The target was a Sulfurospirillum protein containing a dinitrogenase iron-molybdenum cofactor biosynthesis domain: MIAVPVKTEKGDVIAPLFGKANYFSLIDAQGHIATRECSVQGGMNVVPWLQNLGVKTVLLNHVGEKPFHALLGAGIDIYYVGKERIMLKEALDQLHKGTLEKVTVMNYMKLLGDDGDHHDSGGCGCGH

The starting design was a 64-residue minibinder: NKKKLIKKIIRILEIILDKALTAVFRFEYENNTKDPKIRAIIESIKSFLYRFKRFVIKLKKKNQ

Modelled complex:
């Protein structure tokens, strides 16, 4: 199951902050999309909420470093959709074409960090 | 030749580092420990691996 943070209950535009998204679109193996309101607050609480729903993959614009580590620890794959505003359908298309970058510990700062690499000690990411 | 070998070694180090940190995060997530001695060990391992990560990133930049 794929989860994507979205701005509204329509599930059209990807929300920029994983831990602050009010809605998640859930995509099953058949491609059926259901948008759910997120009942928890904060990225560290969102991760177990997604895990309990059977989520194995997340597409996102940004996630804080602590929730990122929790996603990895929960065995959830993470794909980066870019800094630009993007529609859910386009992000899913890019995932299926294999053009999205998978986020790992080695590229997290390059993809999701703001600029520098002089401070990569796993401090509080923006989580927001 | 030598440049190709160095790049291959860097890739291997990146893979090892990624797997090691992910394993630490998985252990931390699954065990949810509050024991301060265990917490200190986890943080010590993370600190070492983050220093190693910075070293690998520097090495990669020098050999681009």
């Amino acid at each position: 199951m794929i989860a994507v943070p979205v701005k509204t209950e329509k599930g059209d535009v990807i929300a920029p902050l994983f831990g602050k998204a009010n809605y998640f679109s859930l995509i099953d193996a058949q491609g059926h999309i259901a948008t759910r309101e997120c009942s928890v607050q904060g990225g560290m609480n969102v991760v177990p909420w997604l895990q309990n729903l059977g989520v194995k993959t997340v597409l996102l614009n940004h996630v804080g470093e602590k929730p990122f580590h929790a996603l990895l620890g929960a065995g959830i794959d993470i794909y980066y959709v870019g800094k630009e505003r993007i529609m859910l359908k386009e992000a899913l298309d890019q995932l299926h074409k294999g053009t999205l970058e998978k986020v790992t510990v080695m590229n997290y700062m390059k993809l999701l960090g703001d600029d520098g690499d002089h401070h990569d000690s796993g401090g509080c990411g923006c989580g927001h | 030749n030598k440049k190709k070998l160095i790049k291959k070694i860097i890739r291997i180090l990146e893979i090892i580092l990624d797997k090691a940190l992910t394993a630490v995060f998985r252990f931390e997530y699954e065990n949810n420990t509050k024991d301060p001695k265990i917490r200190a060990i986890i943080e010590s391992i993370k600190s070492f691996l983050y220093r190693f990560k910075r070293f690998v990133i520097k090495l990669k930049k020098k050999n681009q």

The site was mostly helical and offered two patches. In one, binder Phe25 rested against target His69 and Leu72, while binder Tyr29 lay over target Ala70, Gly73 and Ala74 and hydrogen-bonded to target Gln51. The other centred on target Val105 and Met106. There, binder Glu14, Leu17, Leu21 and Lys53 supplied packing, and binder Asp18 and Lys53 hydrogen-bonded to the Val105 backbone.

Every structure and binding effect described here was computed, not measured. Each variant was made from the best design so far, called the reference, and compared with it.

## R26L and R54L

With R26L and R54L, the binder was predicted to rank far below the reference. Binder Arg26, on the first helix, had only grazed target Gly73 and Gly75, and Arg54, on the second, had no lasting contact. Yet the variant could not be placed reliably on the target, a result those sparse contacts did not explain.

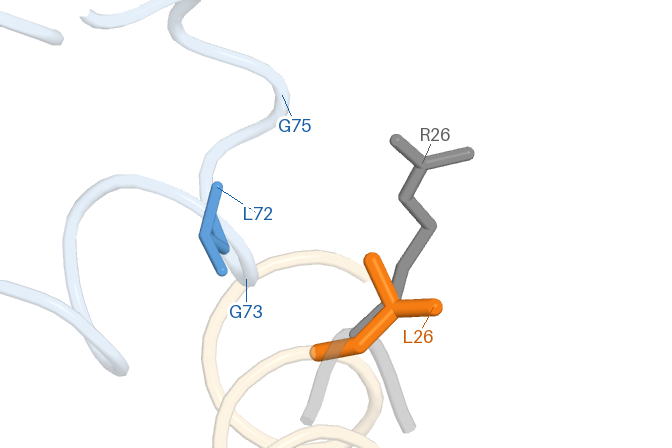
R26L near target Leu72, Gly73 and Gly75, with the old side chain gray, the new one orange and target residues blue. Throughout, dashed lines are the polar contacts of just the one model drawn; a bond that most other predictions lack is treated as absent in the text.

## T22L and K61R

The T22L and K61R variant was predicted to preserve affinity. Binder Leu22 settled against target Leu72, which threonine had only brushed, while position 61 stayed out of contact. Binder Tyr50 gained a hydrogen bond to target His69, but Asp18 lost its bond to target Val105. These effects may have cancelled, and the reference stayed.

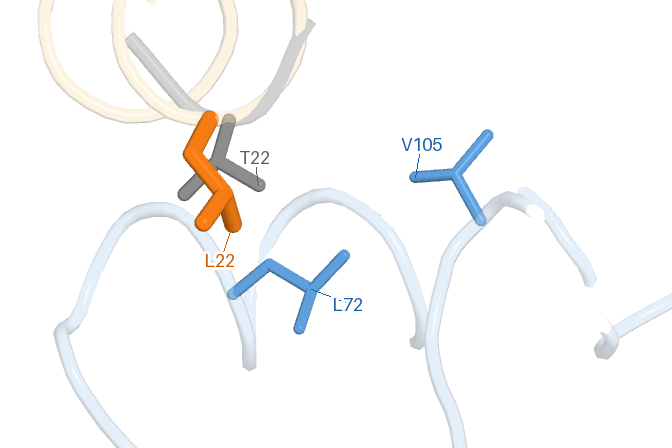
T22L beside target Leu72 and Val105.

## E14K and Y29D

Against this target, the E14K and Y29D variant was modelled as a far worse binder. It had no dependable pose, whereas binder Glu14 had touched target Met106 and Tyr29 had covered target Ala70, Gly73 and Ala74. A short, charged aspartate probably suited that nonpolar surface poorly, though the charge reversal at 14 may also have mattered.

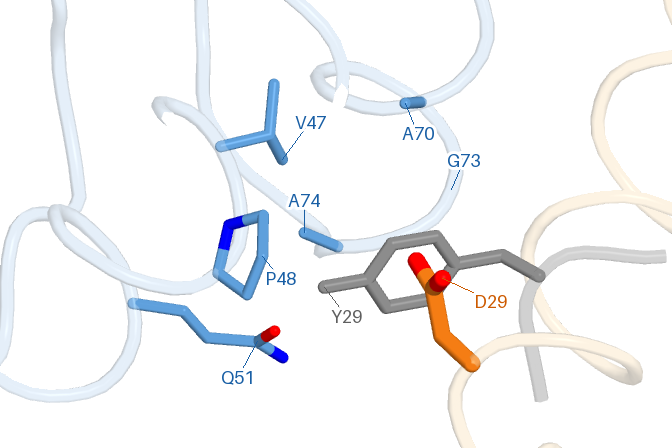
Y29D among target Gln51, Ala70, Gly73 and Ala74.

## L21F and R26Q

For L21F with R26Q, the computed verdict was a loss. Binder Leu21 had leaned on target Val105, with Arg26 skimming target Gly73 and Gly75. No convincing complex emerged afterwards, so either the bulkier ring or the lost positive charge could have been responsible.

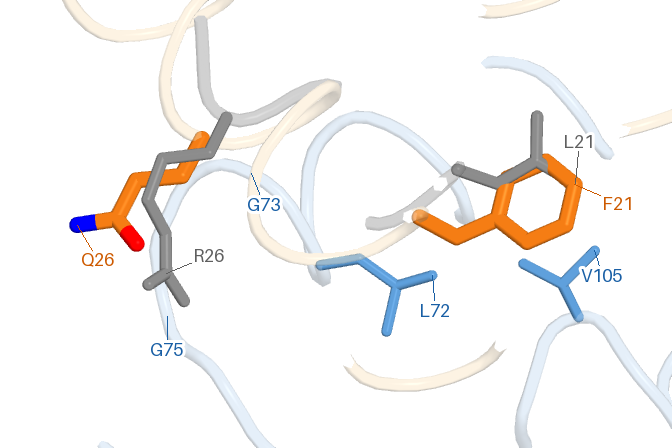
L21F and R26Q with target Leu72, Gly73, Gly75 and Val105.

## D18E and L21F

With D18E and L21F, the binder was expected to rank above the reference, and both changes were carried forward. Binder Phe21 met target Val105 as leucine had. Glu18 kept the hydrogen bond to the Val105 backbone and added packing against target Thr104 and Val105. Glutamate's extra methylene plausibly let it lie along this surface while still bonding.

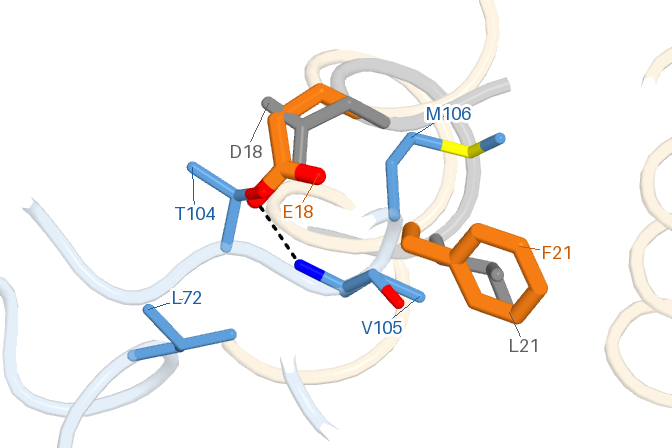
D18E and L21F beside target Thr104, Val105 and Met106.

## T22N and R26I

The T22N and R26I variant was predicted to lower affinity sharply, and its placement was uncertain. In the new reference, binder Arg26 lay against target Gly73, and Thr22 lightly touched target Leu72. Branched isoleucine may have lacked arginine's reach, while asparagine tends to be a poor helix former.

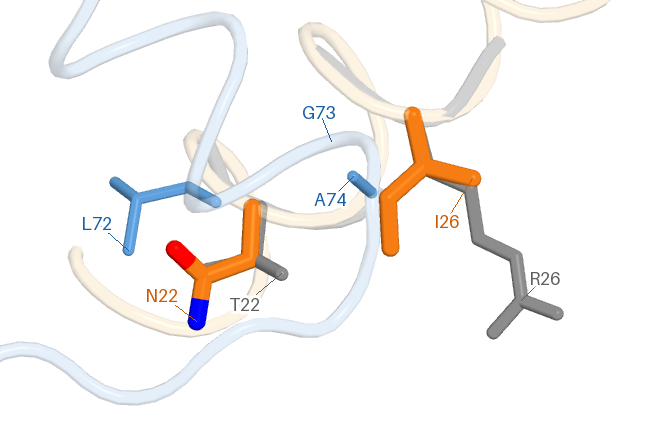
T22N and R26I laid onto the earlier design's pose, near target Leu72, Gly73 and Ala74.

## E18S and F21Y

The E18S and F21Y variant was a far worse binder than the reference in the predictions. Binder Tyr21 still rested on target Val105, but Ser18 lost the backbone hydrogen bond and scarcely reached target Thr104 and Val105. That suggested serine was too short, although a cost from tyrosine's hydroxyl could not be excluded.

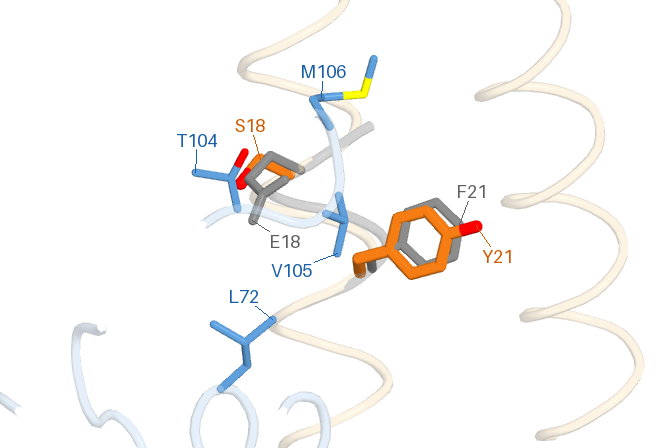
E18S and F21Y next to target Thr104, Val105 and Met106.

## E14M and F21M

For E14M with F21M, the computed verdict was neutral, and neither was kept. Binder Met14 made fuller contact with target Met106 than glutamate had, and Met21 took over the ring's contact with target Val105. A flexible nonpolar chain apparently served at 21, unless a gain at 14 masked a cost.

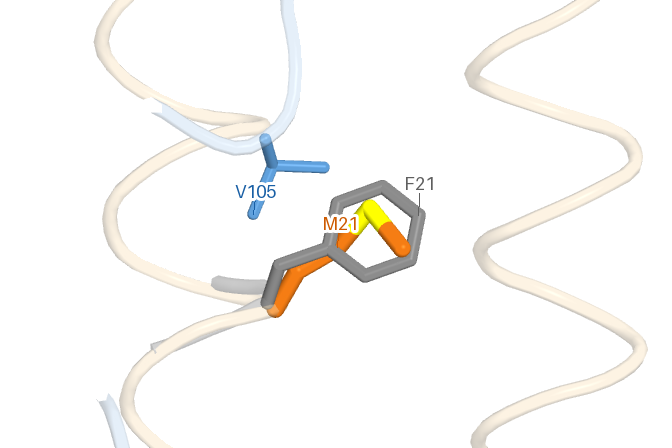
F21M beside target Val105.

## Y29M and K53R

With Y29M and K53R, the binder was predicted to rank below the reference. Binder Met29 still covered target Ala70, Gly73 and Ala74, but lost tyrosine's contacts with target Val47 and Gln51, including the hydrogen bond. Binder Arg53 kept its bond to the target Val105 backbone but no longer packed against Val105 or Met106. Met106 also exchanged binder Leu17 for Val56 as a partner. Thinner packing at either changed position could have explained the drop.

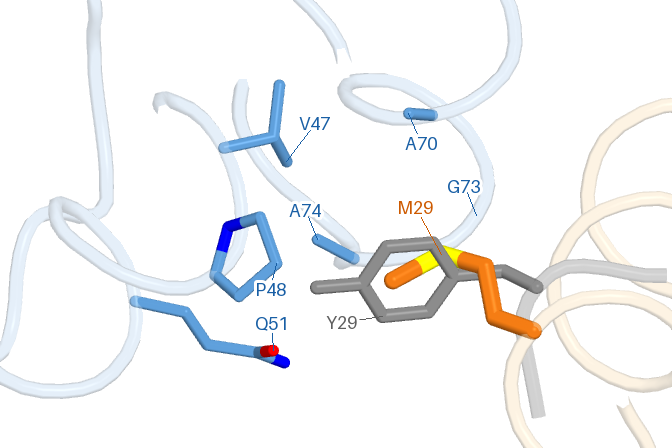
Y29M among target Val47, Gln51, Ala70, Gly73 and Ala74.

## E18D and F25L

The E18D and F25L variant was modelled as affinity-lowering. Binder Asp18 touched target Thr104 but lost both the packing and the hydrogen bond at target Val105. Binder Leu25 still met target His69 and Leu72, while Tyr29, one turn along the helix, slipped off target Val47 and Ala70. The two smaller side chains seemed to loosen both patches.

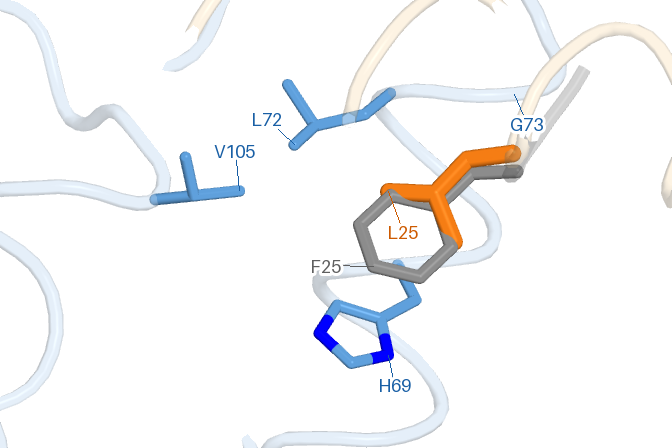
F25L near target His69, Leu72, Gly73 and Val105.

## R26T and K53E

Against this target, the R26T and K53E variant was expected to bind far worse, and no reliable pose was found. Binder Arg26 had contacted target Gly73, while Lys53 had lain against target Val105 and Met106 and bonded to the Val105 backbone. Glutamate cannot donate a hydrogen bond as lysine does, a plausible cause alongside the loss of arginine.

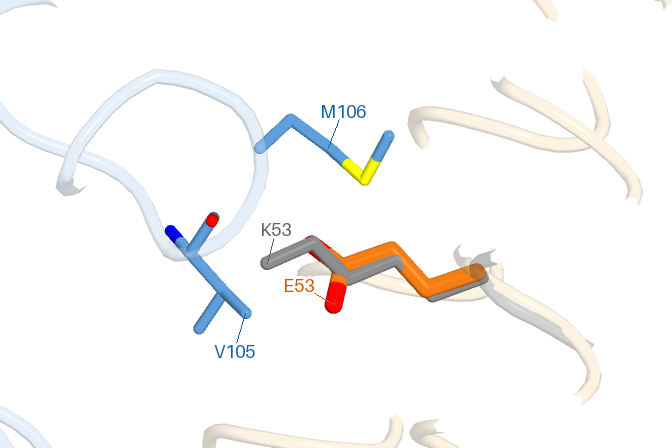
K53E laid onto the earlier design's pose, beside target Val105 and Met106.

## K2N and F21L

For K2N with F21L, the predicted verdict was neutral, leaving the reference in place. Binder position 2 had no stable target contact either way, and Leu21 sat against target Val105 as phenylalanine had. This hinted that the earlier gain from D18E and L21F owed more to the glutamate.

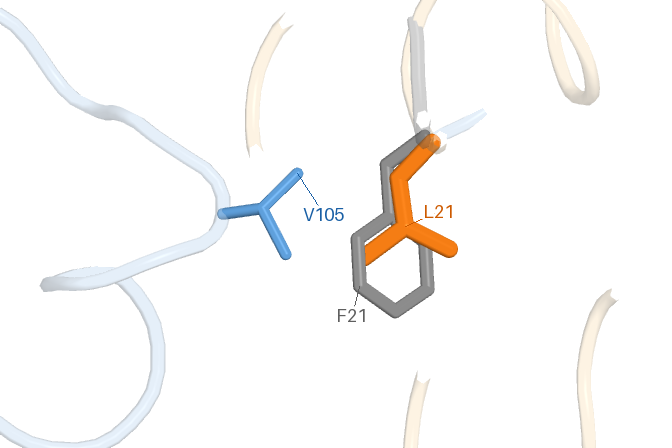
F21L next to target Val105.

## E18S and F21G

With E18S and F21G, the binder fell far below the reference in predicted binding and had no well-defined pose. The changes cut back two side chains that had packed against target Val105, one of which had also bonded to its backbone. Glycine may have destabilised the binder's helix as well.

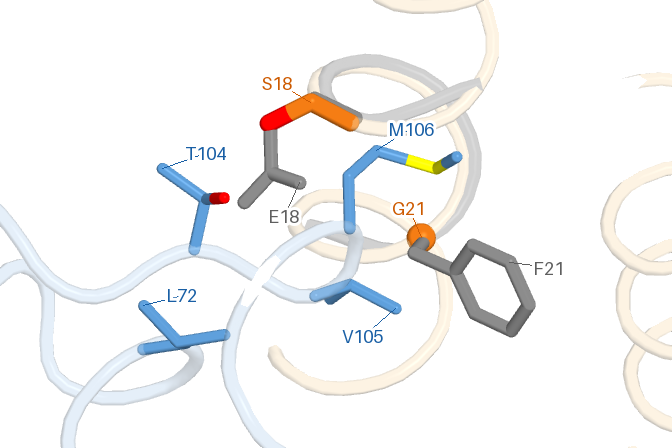
E18S and F21G laid onto the earlier design's pose, near target Thr104, Val105 and Met106.

## Y50F and F52M

The Y50F and F52M variant was predicted to enhance affinity and became the reference. On the binder's second helix, Phe50 kept tyrosine's glancing contacts with target Glu65 and His69 and added one with target Val105. Position 52 made no steady contact before or after, but binder Val56 now pressed against target Met106. The helix may have settled differently, though the contacts did not reveal which change helped.

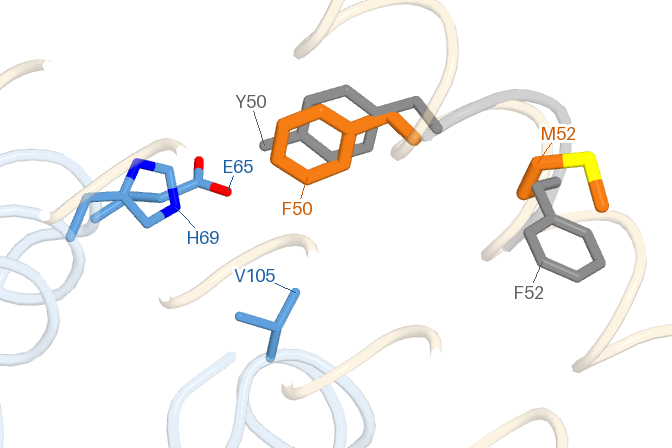
Y50F and F52M with target Glu65, His69 and Val105.

## E18L and Y29S

The E18L and Y29S variant was modelled as a far worse binder, without a trustworthy pose. In the reference, binder Glu18 bonded to the backbone of target Val105 and Met106, which a leucine side chain cannot do. Serine was probably also too small to replace binder Tyr29 across target Val47, Gln51, Ala70, Gly73 and Ala74.

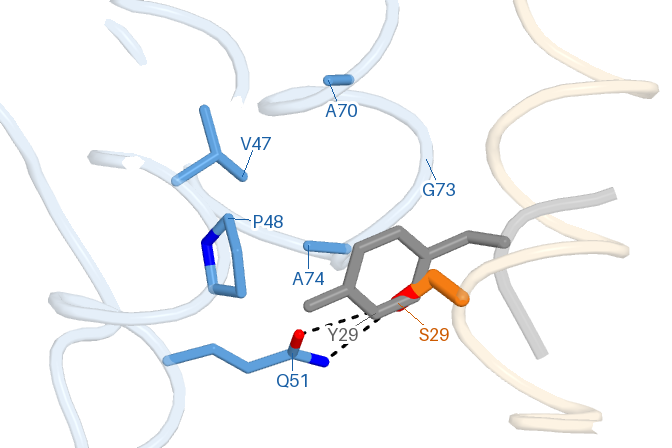
Y29S among target Val47, Gln51, Ala70, Gly73 and Ala74.

## T22I and I57L

For T22I with I57L, the computed verdict was a gain, and both were kept. Binder Leu57 packed against target Met106, which isoleucine had only grazed, while Ile22 remained as marginal to target Leu72 as threonine had been. Leucine branches farther from the backbone and may have fitted the methionine better, though neither change was tried alone.

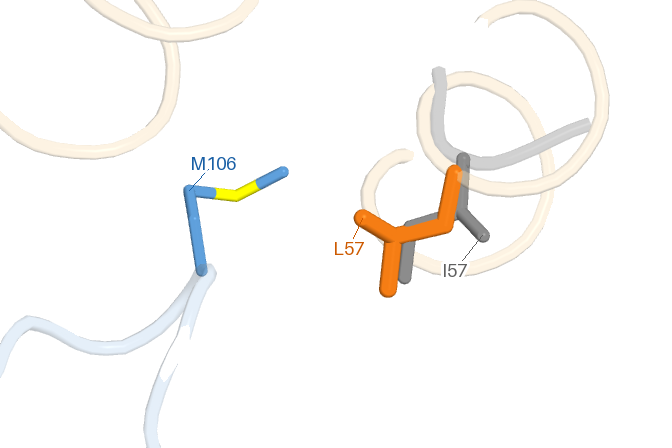
I57L beside target Met106.

## The resulting design

That variant was the best overall and was predicted to bind far better than the start. It carried D18E, L21F, T22I, Y50F, F52M and I57L: NKKKLIKKIIRILEIILEKAFIAVFRFEYENNTKDPKIRAIIESIKSFLFRMKRFVLKLKKKNQ

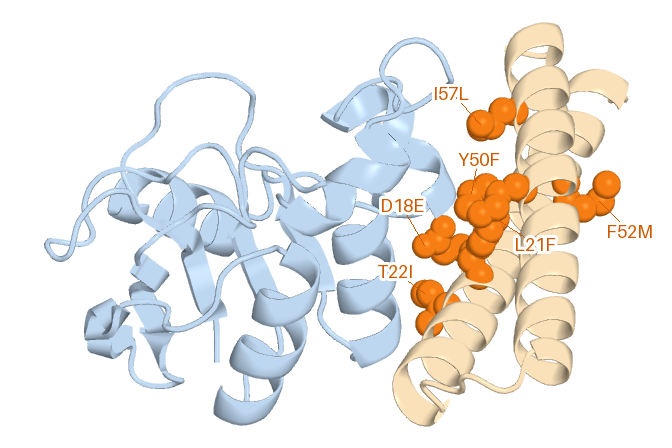
The final complex, with the target pale blue, the binder pale orange and side chains that differ from the start as orange spheres.

Around target Thr104, Val105 and Met106, the predictions favored long polar side chains that both packed and hydrogen-bonded to the backbone, namely binder Glu18 and Lys53. Nonpolar binder residues surrounded them, with phenylalanine, leucine or methionine at 21 against target Val105, and Leu17, Val56 and Leu57 against target Met106.

On the other patch they favored aromatic rings. Binder Phe25 covered target His69 and Leu72, Phe50 joined it at His69, and Tyr29 spanned the small target residues Ala70, Gly73 and Ala74 while bonding to target Gln51.

The predictions argued against a short or nonpolar residue at binder position 18, glycine at 21, a smaller side chain at 25, and replacing Tyr29 or Lys53. They also favored keeping binder Arg26, since every variant without it fared worse despite its modest contacts. Because all changes came in pairs, each of these preferences remained an inference.